Tuning a minibinder against a Helicobacter pylori restriction enzyme

The surface this binder covers, on a type II restriction enzyme from Helicobacter pylori, is a largely hydrophobic patch of beta strands beside a helix, with a few charged residues among the greasy ones.

The target, which may be one domain of the enzyme: MVFIFDGVVGIEIKFSKNDKGEKNLQTSRPMWNSNLPKPNAIYVYGVANLDITFFKGSDILSYETREILLKYFDTLDKDEESLKNALKDLENPFGFAPYIRKAYEHKKEFSNHHQIESFFSPNHILREQNVLEFLKTLAH

The starting 63-residue minibinder: MNISVKFKNKEERKIFLKFLEKLVKEADNPEAKKYADKLQEKDELTPEELVKFLFYLIKFQLK

Computed backbone of the complex, before any changes:
């Protein structure tokens, strides 16, 4: 669900169903599919009946990292177009083609830390405070 | 302000209610507590009523 306050802010709700206590709270991650966090959107993330946290998109994914991730899929689109052109006039009656799912996820080998940070780590307190400060700047 | 809101499922509504609860605690304000107590007296508020409460908290109680 998304709505706009004063034409500026989207609020998105994310949810994970698995309820295995404190361990699952620390290891659960939201699904992003083909979308990255929007820098100025607010996300409310809940894990079963355990807890919720909320954060601004720019507090979990920097502008610089976001740009690089988005640009990578643009490169794949260009490569796919080149492949189509290379095969355009060749026999391919069964339509063989590569399949690449363009989806984002949380992977340890892409983290610059020893472990992927939990959305419920101690830093969640600061991320939640940043949301509250952001909301105060929008109030009229 | 006219707001049209629908939760996709009961889990989304539950998460939004928990979000509102955290905002009420942050506000630490008698008027916010009074409204939260009214929410507990009702079996169910509409999505529109919940979003109106959010705007009330933002506009008056967090400042």
């Amino acid at each position: 669900m998304v709505f706009i306050f004063d034409g500026v802010v989207g609020i998105e709700i994310k949810f994970s169903k698995n309820d295995k206590g404190e361990k699952n709270l620390q290891t659960s991650r939201p699904m992003w599919n083909s979308n990255l966090p929007k820098p100025n959107a607010i996300y409310v993330y809940g894990v079963a009946n355990l807890d919720i946290t909320f954060f601004k998109g720019s507090d979990i994914l920097s502008y610089e990292t976001r740009e690089i991730l988005l640009k990578y899929f643009d490169t794949l689109d260009k490569d796919e177009e080149s492949l189509k052109n290379a095969l355009k006039d060749l026999e391919n009656p069964f339509g063989f083609a590569p399949y690449i799912r363009k989806a984002y996820e949380h992977k340890k080998e892409f983290s610059n830390h020893h472990q992927i940070e939990s959305f419920f780590s101690p830093n969640h307190i600061l991320r939640e405070q940043n949301v509250l400060e952001f909301l105060k700047t929008l109030a009229h | 302000m006219n707001i049209s809101v629908k939760f996709k499922n009961k889990e989304e509504r539950k998460i939004f209610l928990k979000f509102l609860e955290k905002l009420v605690k942050e506000a630490d304000n008698p008027e916010a507590k009074k409204y939260a107590d009214k929410l507990q007296e009702k079996d169910e508020l509409t999505p529109e009523e919940l979003v109106k409460f959010l705007f009330y908290l933002i506009k008056f109680q967090l400042k």

Every structure and effect described here is a computed prediction, untested by experiment. Each round makes one or more swaps in the reference, meaning the best design so far. Target residues are always labelled as such, and all others belong to the binder, which starts out making most of its contacts through helices 1 and 3.

1. Q: L54, in helix 3, rests against target F3. Would the L54->I variant outcompete the reference? A: No, it is predicted to lose. The variant has no reliable docked position. Isoleucine is the same size as leucine but branches nearer the backbone, which may suit this helical site less well.

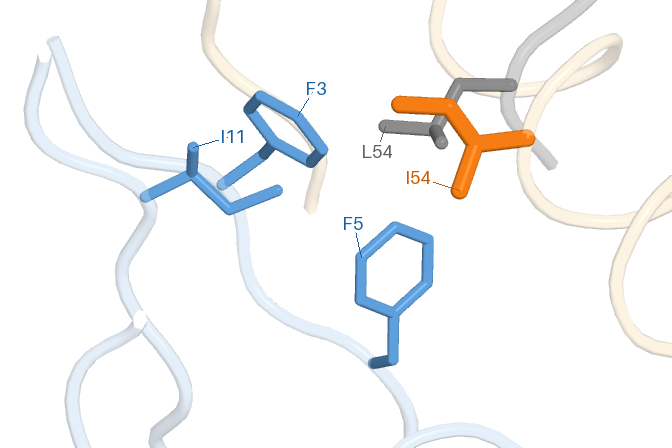
L54->I near target F3, F5 and I11, with the old side chain gray, the new one orange and target residues blue. Each close-up shows one of several predicted models, with close polar atoms joined by dashes; the discussion ignores those that don't recur across predictions.

2. Q: In helix 1, F16 touches target F3 and I13, while F19 lies on target V44 and F54. Is F16->Y/F19->W a help, a hindrance, or neither? A: A predicted hindrance. The complex cannot be modelled with confidence. An added hydroxyl or a larger ring could fit poorly against these hydrophobic residues, and either swap might be responsible.

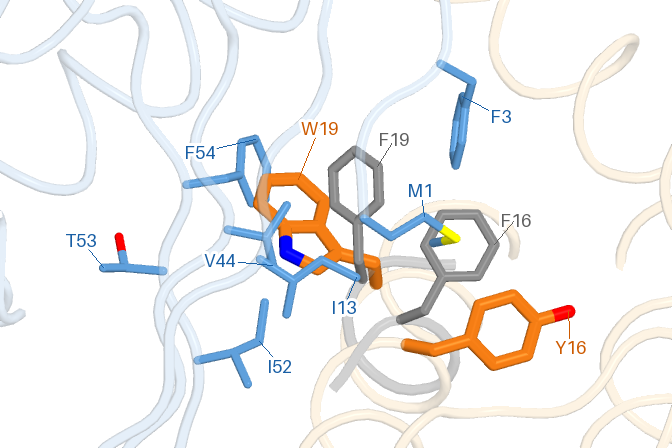
F16->Y/F19->W laid onto the earlier pose, near target F3, I13, V44 and F54.

3. Q: One turn along from F19 and its hydrophobic contacts, K22 forms salt bridges with target D51 and E128, hydrogen-bonds to the backbone of target I52, and leans on target I52 and F54. Is the effect of F19->R/K22->V on affinity positive, negative, or null? A: Negative, by prediction. No dependable pose emerges. The pair puts a charge where the target is greasy and removes one where it is acidic, so both swaps are plausible culprits.

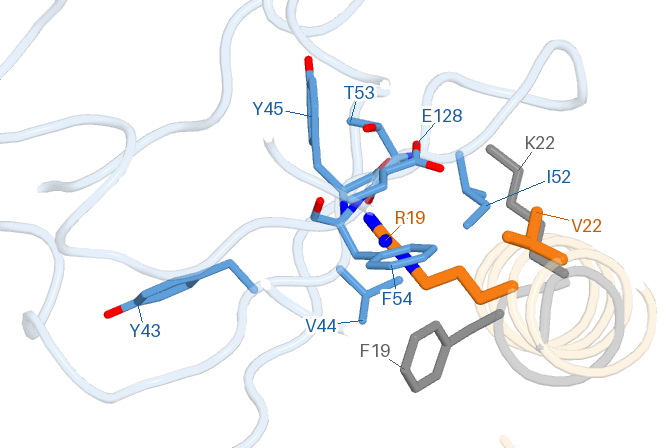
F19->R/K22->V laid onto the earlier pose, near target V44, I52, F54 and E128.

4. Q: L23 in helix 1 contacts target L132, and K59 in helix 3 grazes target H140. True or false: L23->F/K59->E would boost affinity. A: False; predicted affinity goes down. The binder's placement becomes uncertain. A ring may be too bulky at position 23, though the charge reversal could also matter.

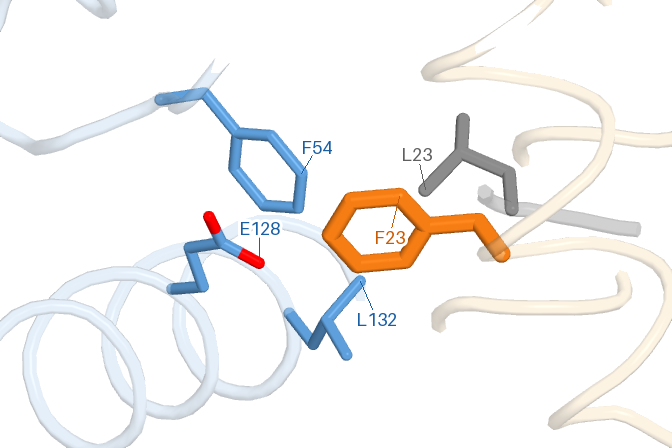
L23->F laid onto the earlier pose, near target F54, E128 and L132.

5. Q: E11 in helix 1 sits against target F15, and F55 in helix 3 against target F5. How does E11->L/F55->Y affect affinity? A: Computed affinity decreases. One swap removes a charge and the other adds a hydroxyl, but without a trustworthy pose there are no contacts to explain the loss.

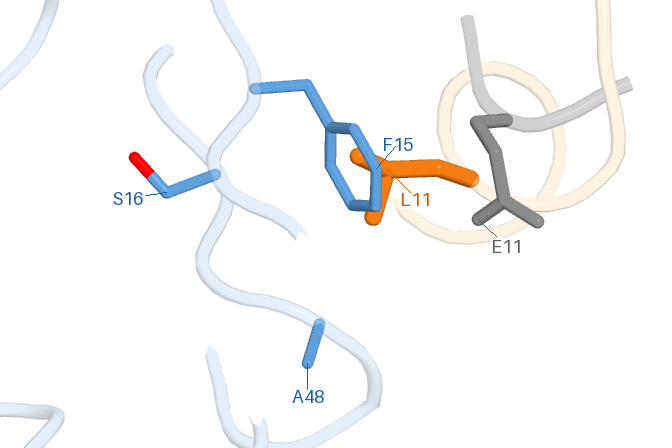
E11->L laid onto the earlier pose, near target F15, S16 and A48.

6. Q: K14 in helix 1 brushes target N49, and F19 covers target V44 and F54. Would K14->E/F19->A outcompete the reference? A: No, it is expected to lose. The variant does not dock convincingly. Alanine probably leaves a gap where the ring was, although its effect cannot be separated from that of the new glutamate.

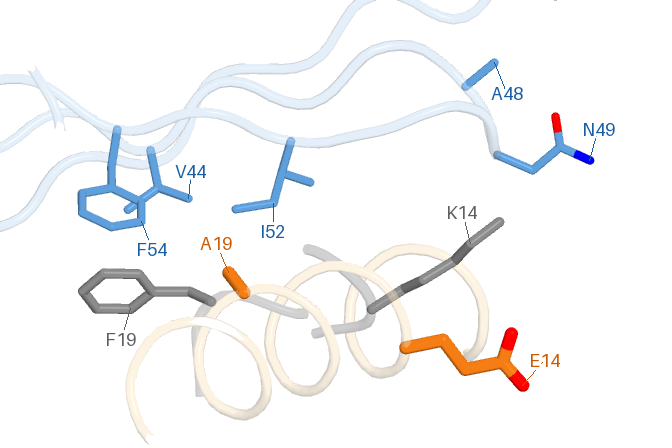
K14->E/F19->A laid onto the earlier pose, near target V44, N49, I52 and F54.

7. Q: K18 in helix 1 lies along target I52, and L62, in the closing loop, meets target K136. What is the verdict on K18->F/L62->V: help, hindrance, or neither? A: A hindrance to modelled binding. The new contacts cannot be read reliably. A rigid ring may be a poor substitute for lysine's flexible chain, or valine may be too short.

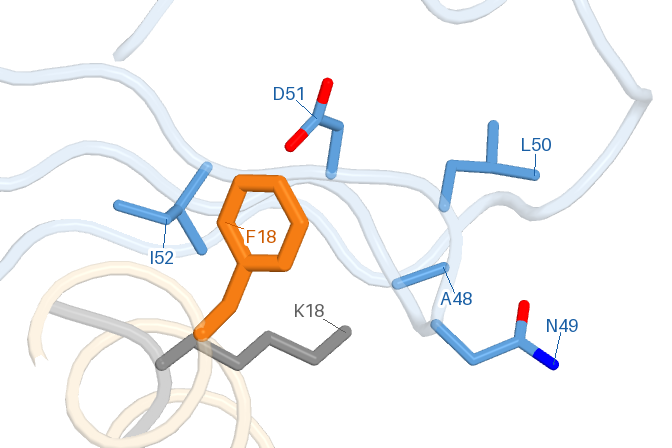
K18->F laid onto the earlier pose, near target N49, D51 and I52.

8. Q: E26, in helix 1, only just reaches target L132. Is the effect of E26->M positive, negative, or null? A: Strongly positive in the prediction, and this variant becomes the reference. M26 nestles against target F54, E128, Q129 and L132, spanning a strand and the helix. Binder M1 also picks up target F5, while K22 gains packing against target E128 but loses its contact with the side of target I52 and its salt bridge to target D51. The likely reason for the gain is that a flexible, nonpolar side chain fills a corner ill suited to glutamate, next to the acidic target E128.

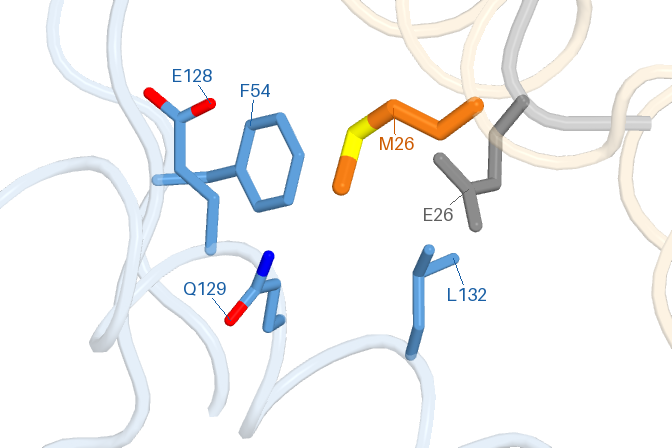
E26->M among target F54, E128, Q129 and L132.

9. Q: With M26 in place, L54 makes only glancing contact with target I11. True or false: L54->I would now boost affinity. A: False; predicted affinity falls sharply. I54 skims the same residue, so the contacts do not explain the drop. As in round 1, the cause may be how isoleucine fits within the binder's own helix.

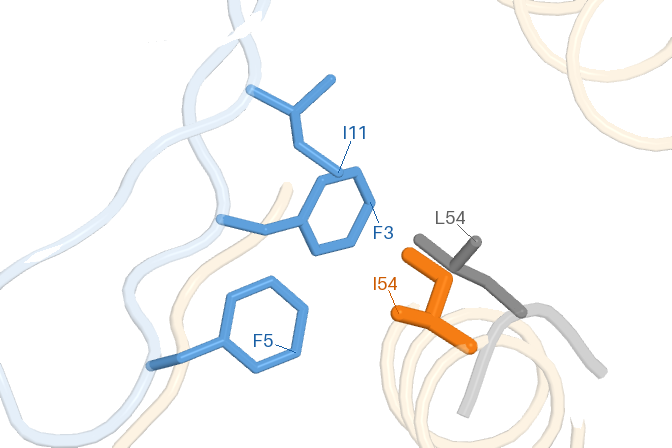
L54->I near target F3, F5 and I11.

10. Q: E11 touches target F15, and I58 in helix 3 presses on target F5 and L135. What does E11->Q/I58->D do to affinity? A: Modelled affinity decreases. Q11 keeps the old contact, while D58 moves to target A139 and H140, hydrogen-bonding to the latter. L57 gains target L132, but V51, F55 and L62 lose target F3, F5 and K136, respectively. The new hydrogen bond probably fails to repay the lost hydrophobic packing.

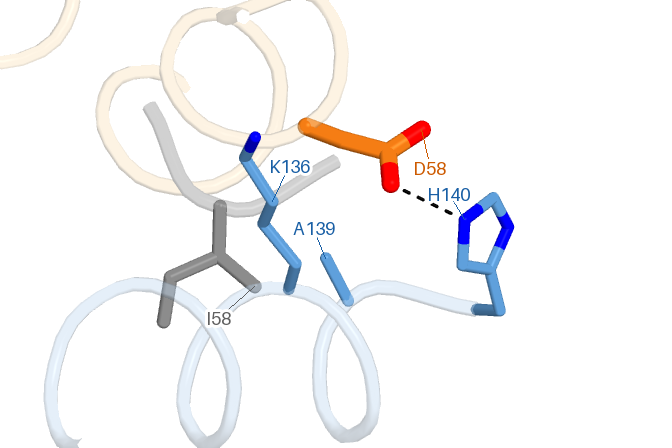
I58->D near target K136, A139 and H140, with the old binder laid onto the new pose.

11. Q: In helix 3, V51 contacts target F3 and F55 contacts target F5. Would V51->A/F55->Y outcompete the reference? A: Yes, it is predicted to, and both swaps carry forward. Neither new residue holds a consistent target contact. I3 gains target F5, and F16 lets go of target F3. The contacts offer no clear reason for the gain, but they suggest that the old packing here is dispensable. F55->Y also belongs to the losing pair of round 5, a reminder that a pair's result does not settle either swap's worth.

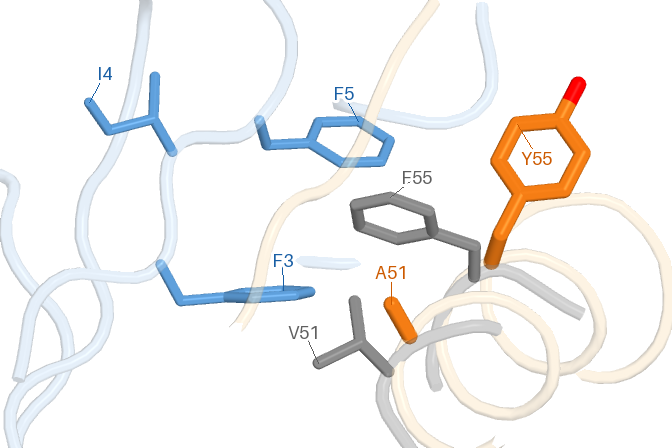
V51->A/F55->Y near target F3, I4 and F5.

12. Q: K22 now pairs with target E128, lies against target F54 and hydrogen-bonds to the backbone of target I52. Is K22->E a help, a hindrance, or neither? A: A large predicted hindrance. No credible bound arrangement remains. Glutamate cannot donate lysine's hydrogen bond and would face the acidic target D51 and E128, so lost bonding and repulsion are likely causes.

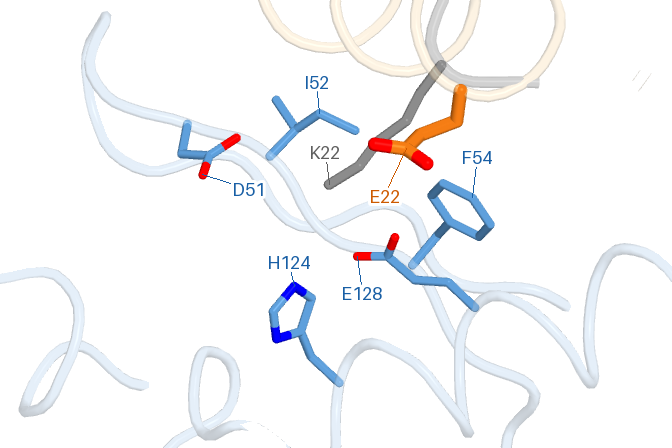
K22->E laid onto the earlier pose, near target D51, I52, F54 and E128.

13. Q: F19 still sits on target V44 and F54, while E48 in helix 3 has no lasting target contact. Is the effect of F19->A/E48->N positive, negative, or null? A: Strongly negative, as computed. The pose is too uncertain to interpret. Losing the ring is the likelier cause, since only F19 consistently touches the target.

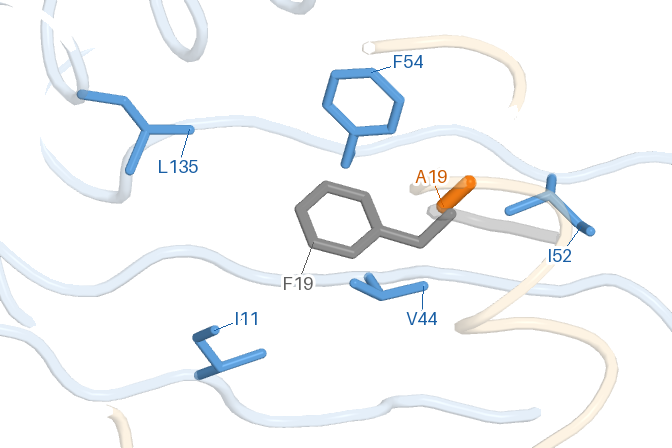
F19->A near target I11, V44, I52, F54 and L135.

14. Q: L54 rests on target F3 in this reference, and F19 on target V44 and F54. True or false: F19->A/L54->I would boost affinity. A: False; expected affinity drops steeply. The binder cannot be placed reliably. L54->I has already lost on its own in earlier references, so both swaps may contribute.

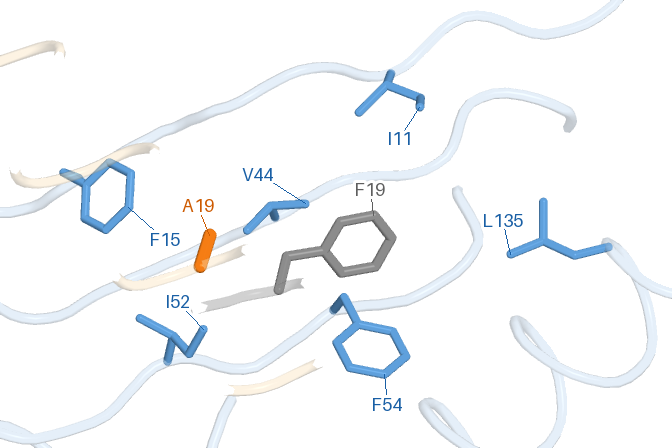
F19->A near target I11, F15, V44 and F54.

15. Q: In helix 3, L50 makes no regular target contact, while I58 fits among target F5, L135, L138 and A139. How does L50->M/I58->D affect affinity? A: Predicted affinity decreases greatly. M50 finds no stable partner, and D58 touches target K136 in place of the hydrophobic cluster. K22 regains its salt bridge to target D51, L23 gains target L132 and L54 gains target F5, while E11 loses target F15 and L62 loses target L135. As in round 10, a short, charged side chain seems unable to do isoleucine's job.

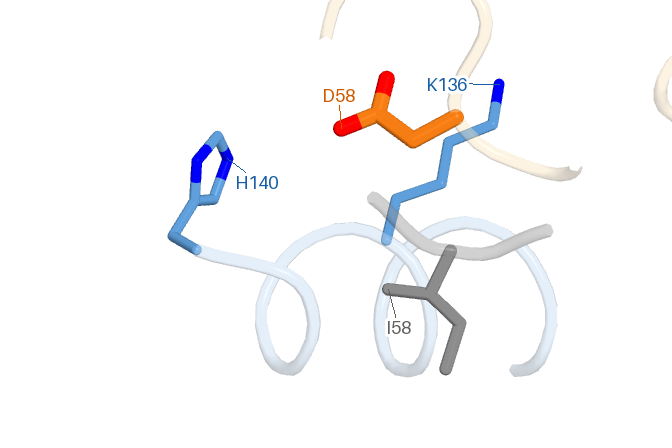
I58->D near target K136 and H140, with the old binder laid onto the new pose.

16. Q: F19 spans target V44 and F54, and P47 in helix 3 has no settled target contact. Would F19->A/P47->E outcompete the reference? A: No, it is predicted to lose by a wide margin. A19 reaches target V44 but not target F54, E47 holds no contact, and E11 loses target F15. This supports the idea that alanine is too small to cover the strands here.

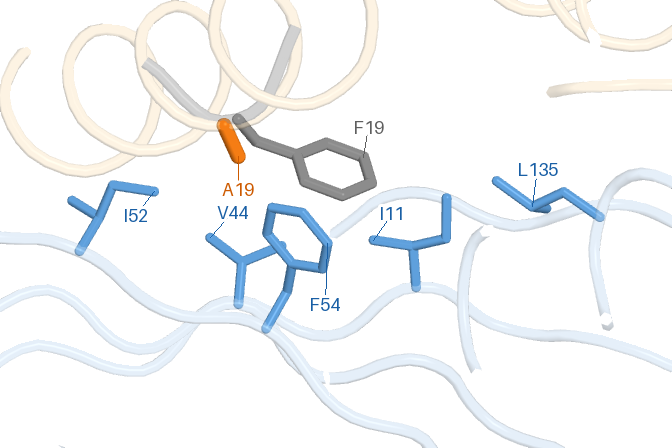
F19->A with target V44, I52, F54 and L135.

17. Q: E12 in helix 1 lies against target M1 and I13, and F19 against target V44 and F54. Is E12->D/F19->A a help, a hindrance, or neither? A: A major hindrance to computed binding. The docking is unreliable. Both swaps shorten a contacting side chain, so lost packing at either site could be to blame.

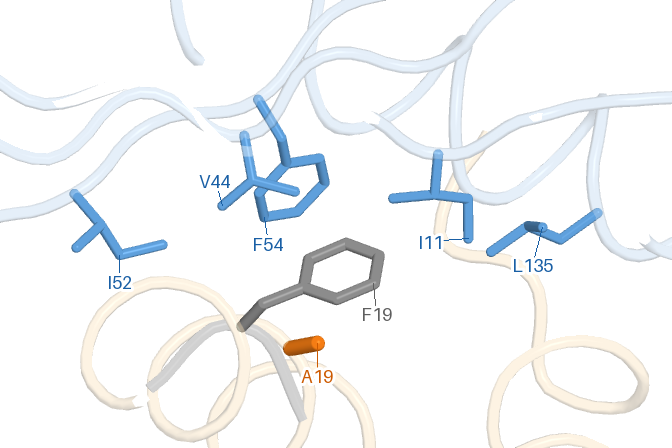
F19->A laid onto the earlier pose, near target I11, V44 and F54.

18. Q: N9, in a loop, brushes target F15, while I58 contacts target F5, L135, L138 and A139. Is the effect of N9->I/I58->Y positive, negative, or null? A: Strongly negative, by prediction. No firm pose results. Tyrosine may crowd the space that isoleucine fills, or the loop may need a backbone shape that asparagine adopts more easily.

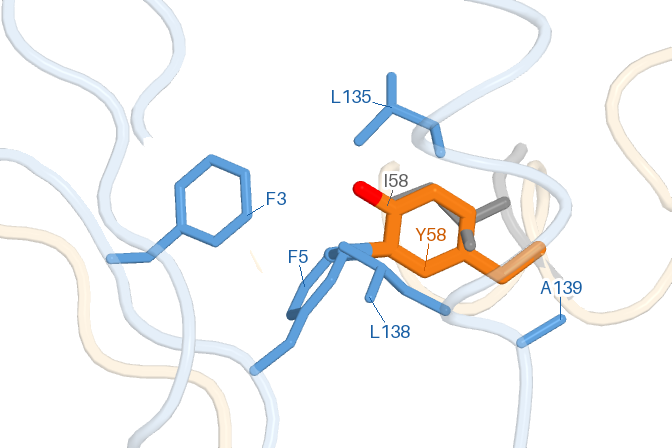
I58->Y near target F5, L135, L138 and A139.

19. Q: Neither P47 nor A51, both in helix 3, keeps a contact with the target. True or false: P47->E/A51->K would boost affinity. A: True, predicted affinity goes up, and both swaps are kept. Neither new side chain engages the target steadily, but the binder's N-terminus rearranges. N2 forms backbone hydrogen bonds with target G7 and V9, binder M1 gains target L138, and binder M1, I3 and I58 all leave target F5. E47 and K51 are a turn apart and might stabilize their helix through a salt bridge, though the contacts do not show how that would move the N-terminus.

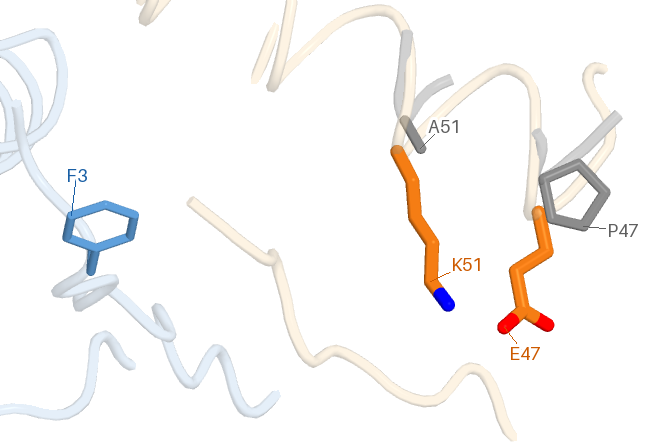
P47->E/A51->K with target F3.

The best design overall comes from round 19. It carries E26->M/P47->E/V51->K/F55->Y relative to the start, is predicted to bind far better, and has a confidently modelled interface.

Its sequence: MNISVKFKNKEERKIFLKFLEKLVKMADNPEAKKYADKLQEKDELTEEELKKFLYYLIKFQLK

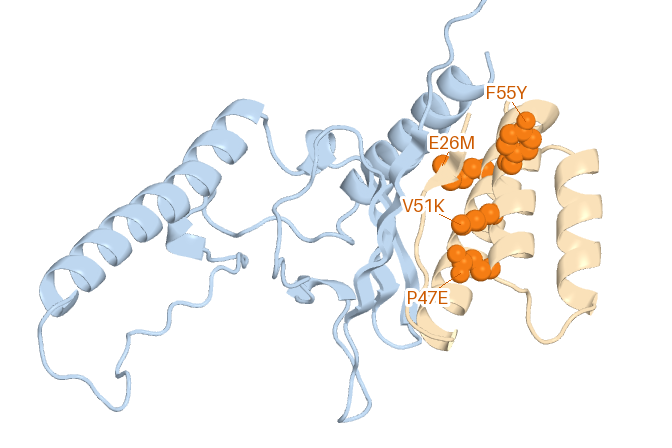
The whole final complex, with the target pale blue, the binder pale orange and side chains that differ from the start as orange spheres.

So what does this target want from a binder? The predictions favor a helix that lays hydrophobic side chains across the strands, with I15, F16, F19 and L23 together covering target I11, I13, F15, V44 and F54. Phenylalanine looks preferable at position 19: every variant with alanine, arginine or tryptophan there loses, although each carries a second swap. The clearest interface lessons come from single swaps, which favor lysine at 22, facing target D51 and E128, and a flexible nonpolar methionine at 26, between target F54 and L132.

Against the target helix, the favored side chains are aliphatic, with I58 and L62 covering target L132, L135 and L138. The best model also pairs the backbone of N2 and S4 with that of target G7, V9 and I11. Positions 47, 51 and 55 can carry polar or charged groups and need no direct contact.

The predictions argue against an acid at 22 or 26 and against isoleucine at 54. With less certainty, because those swaps come in pairs, they also argue against replacing F19 or putting aspartate or tyrosine at 58.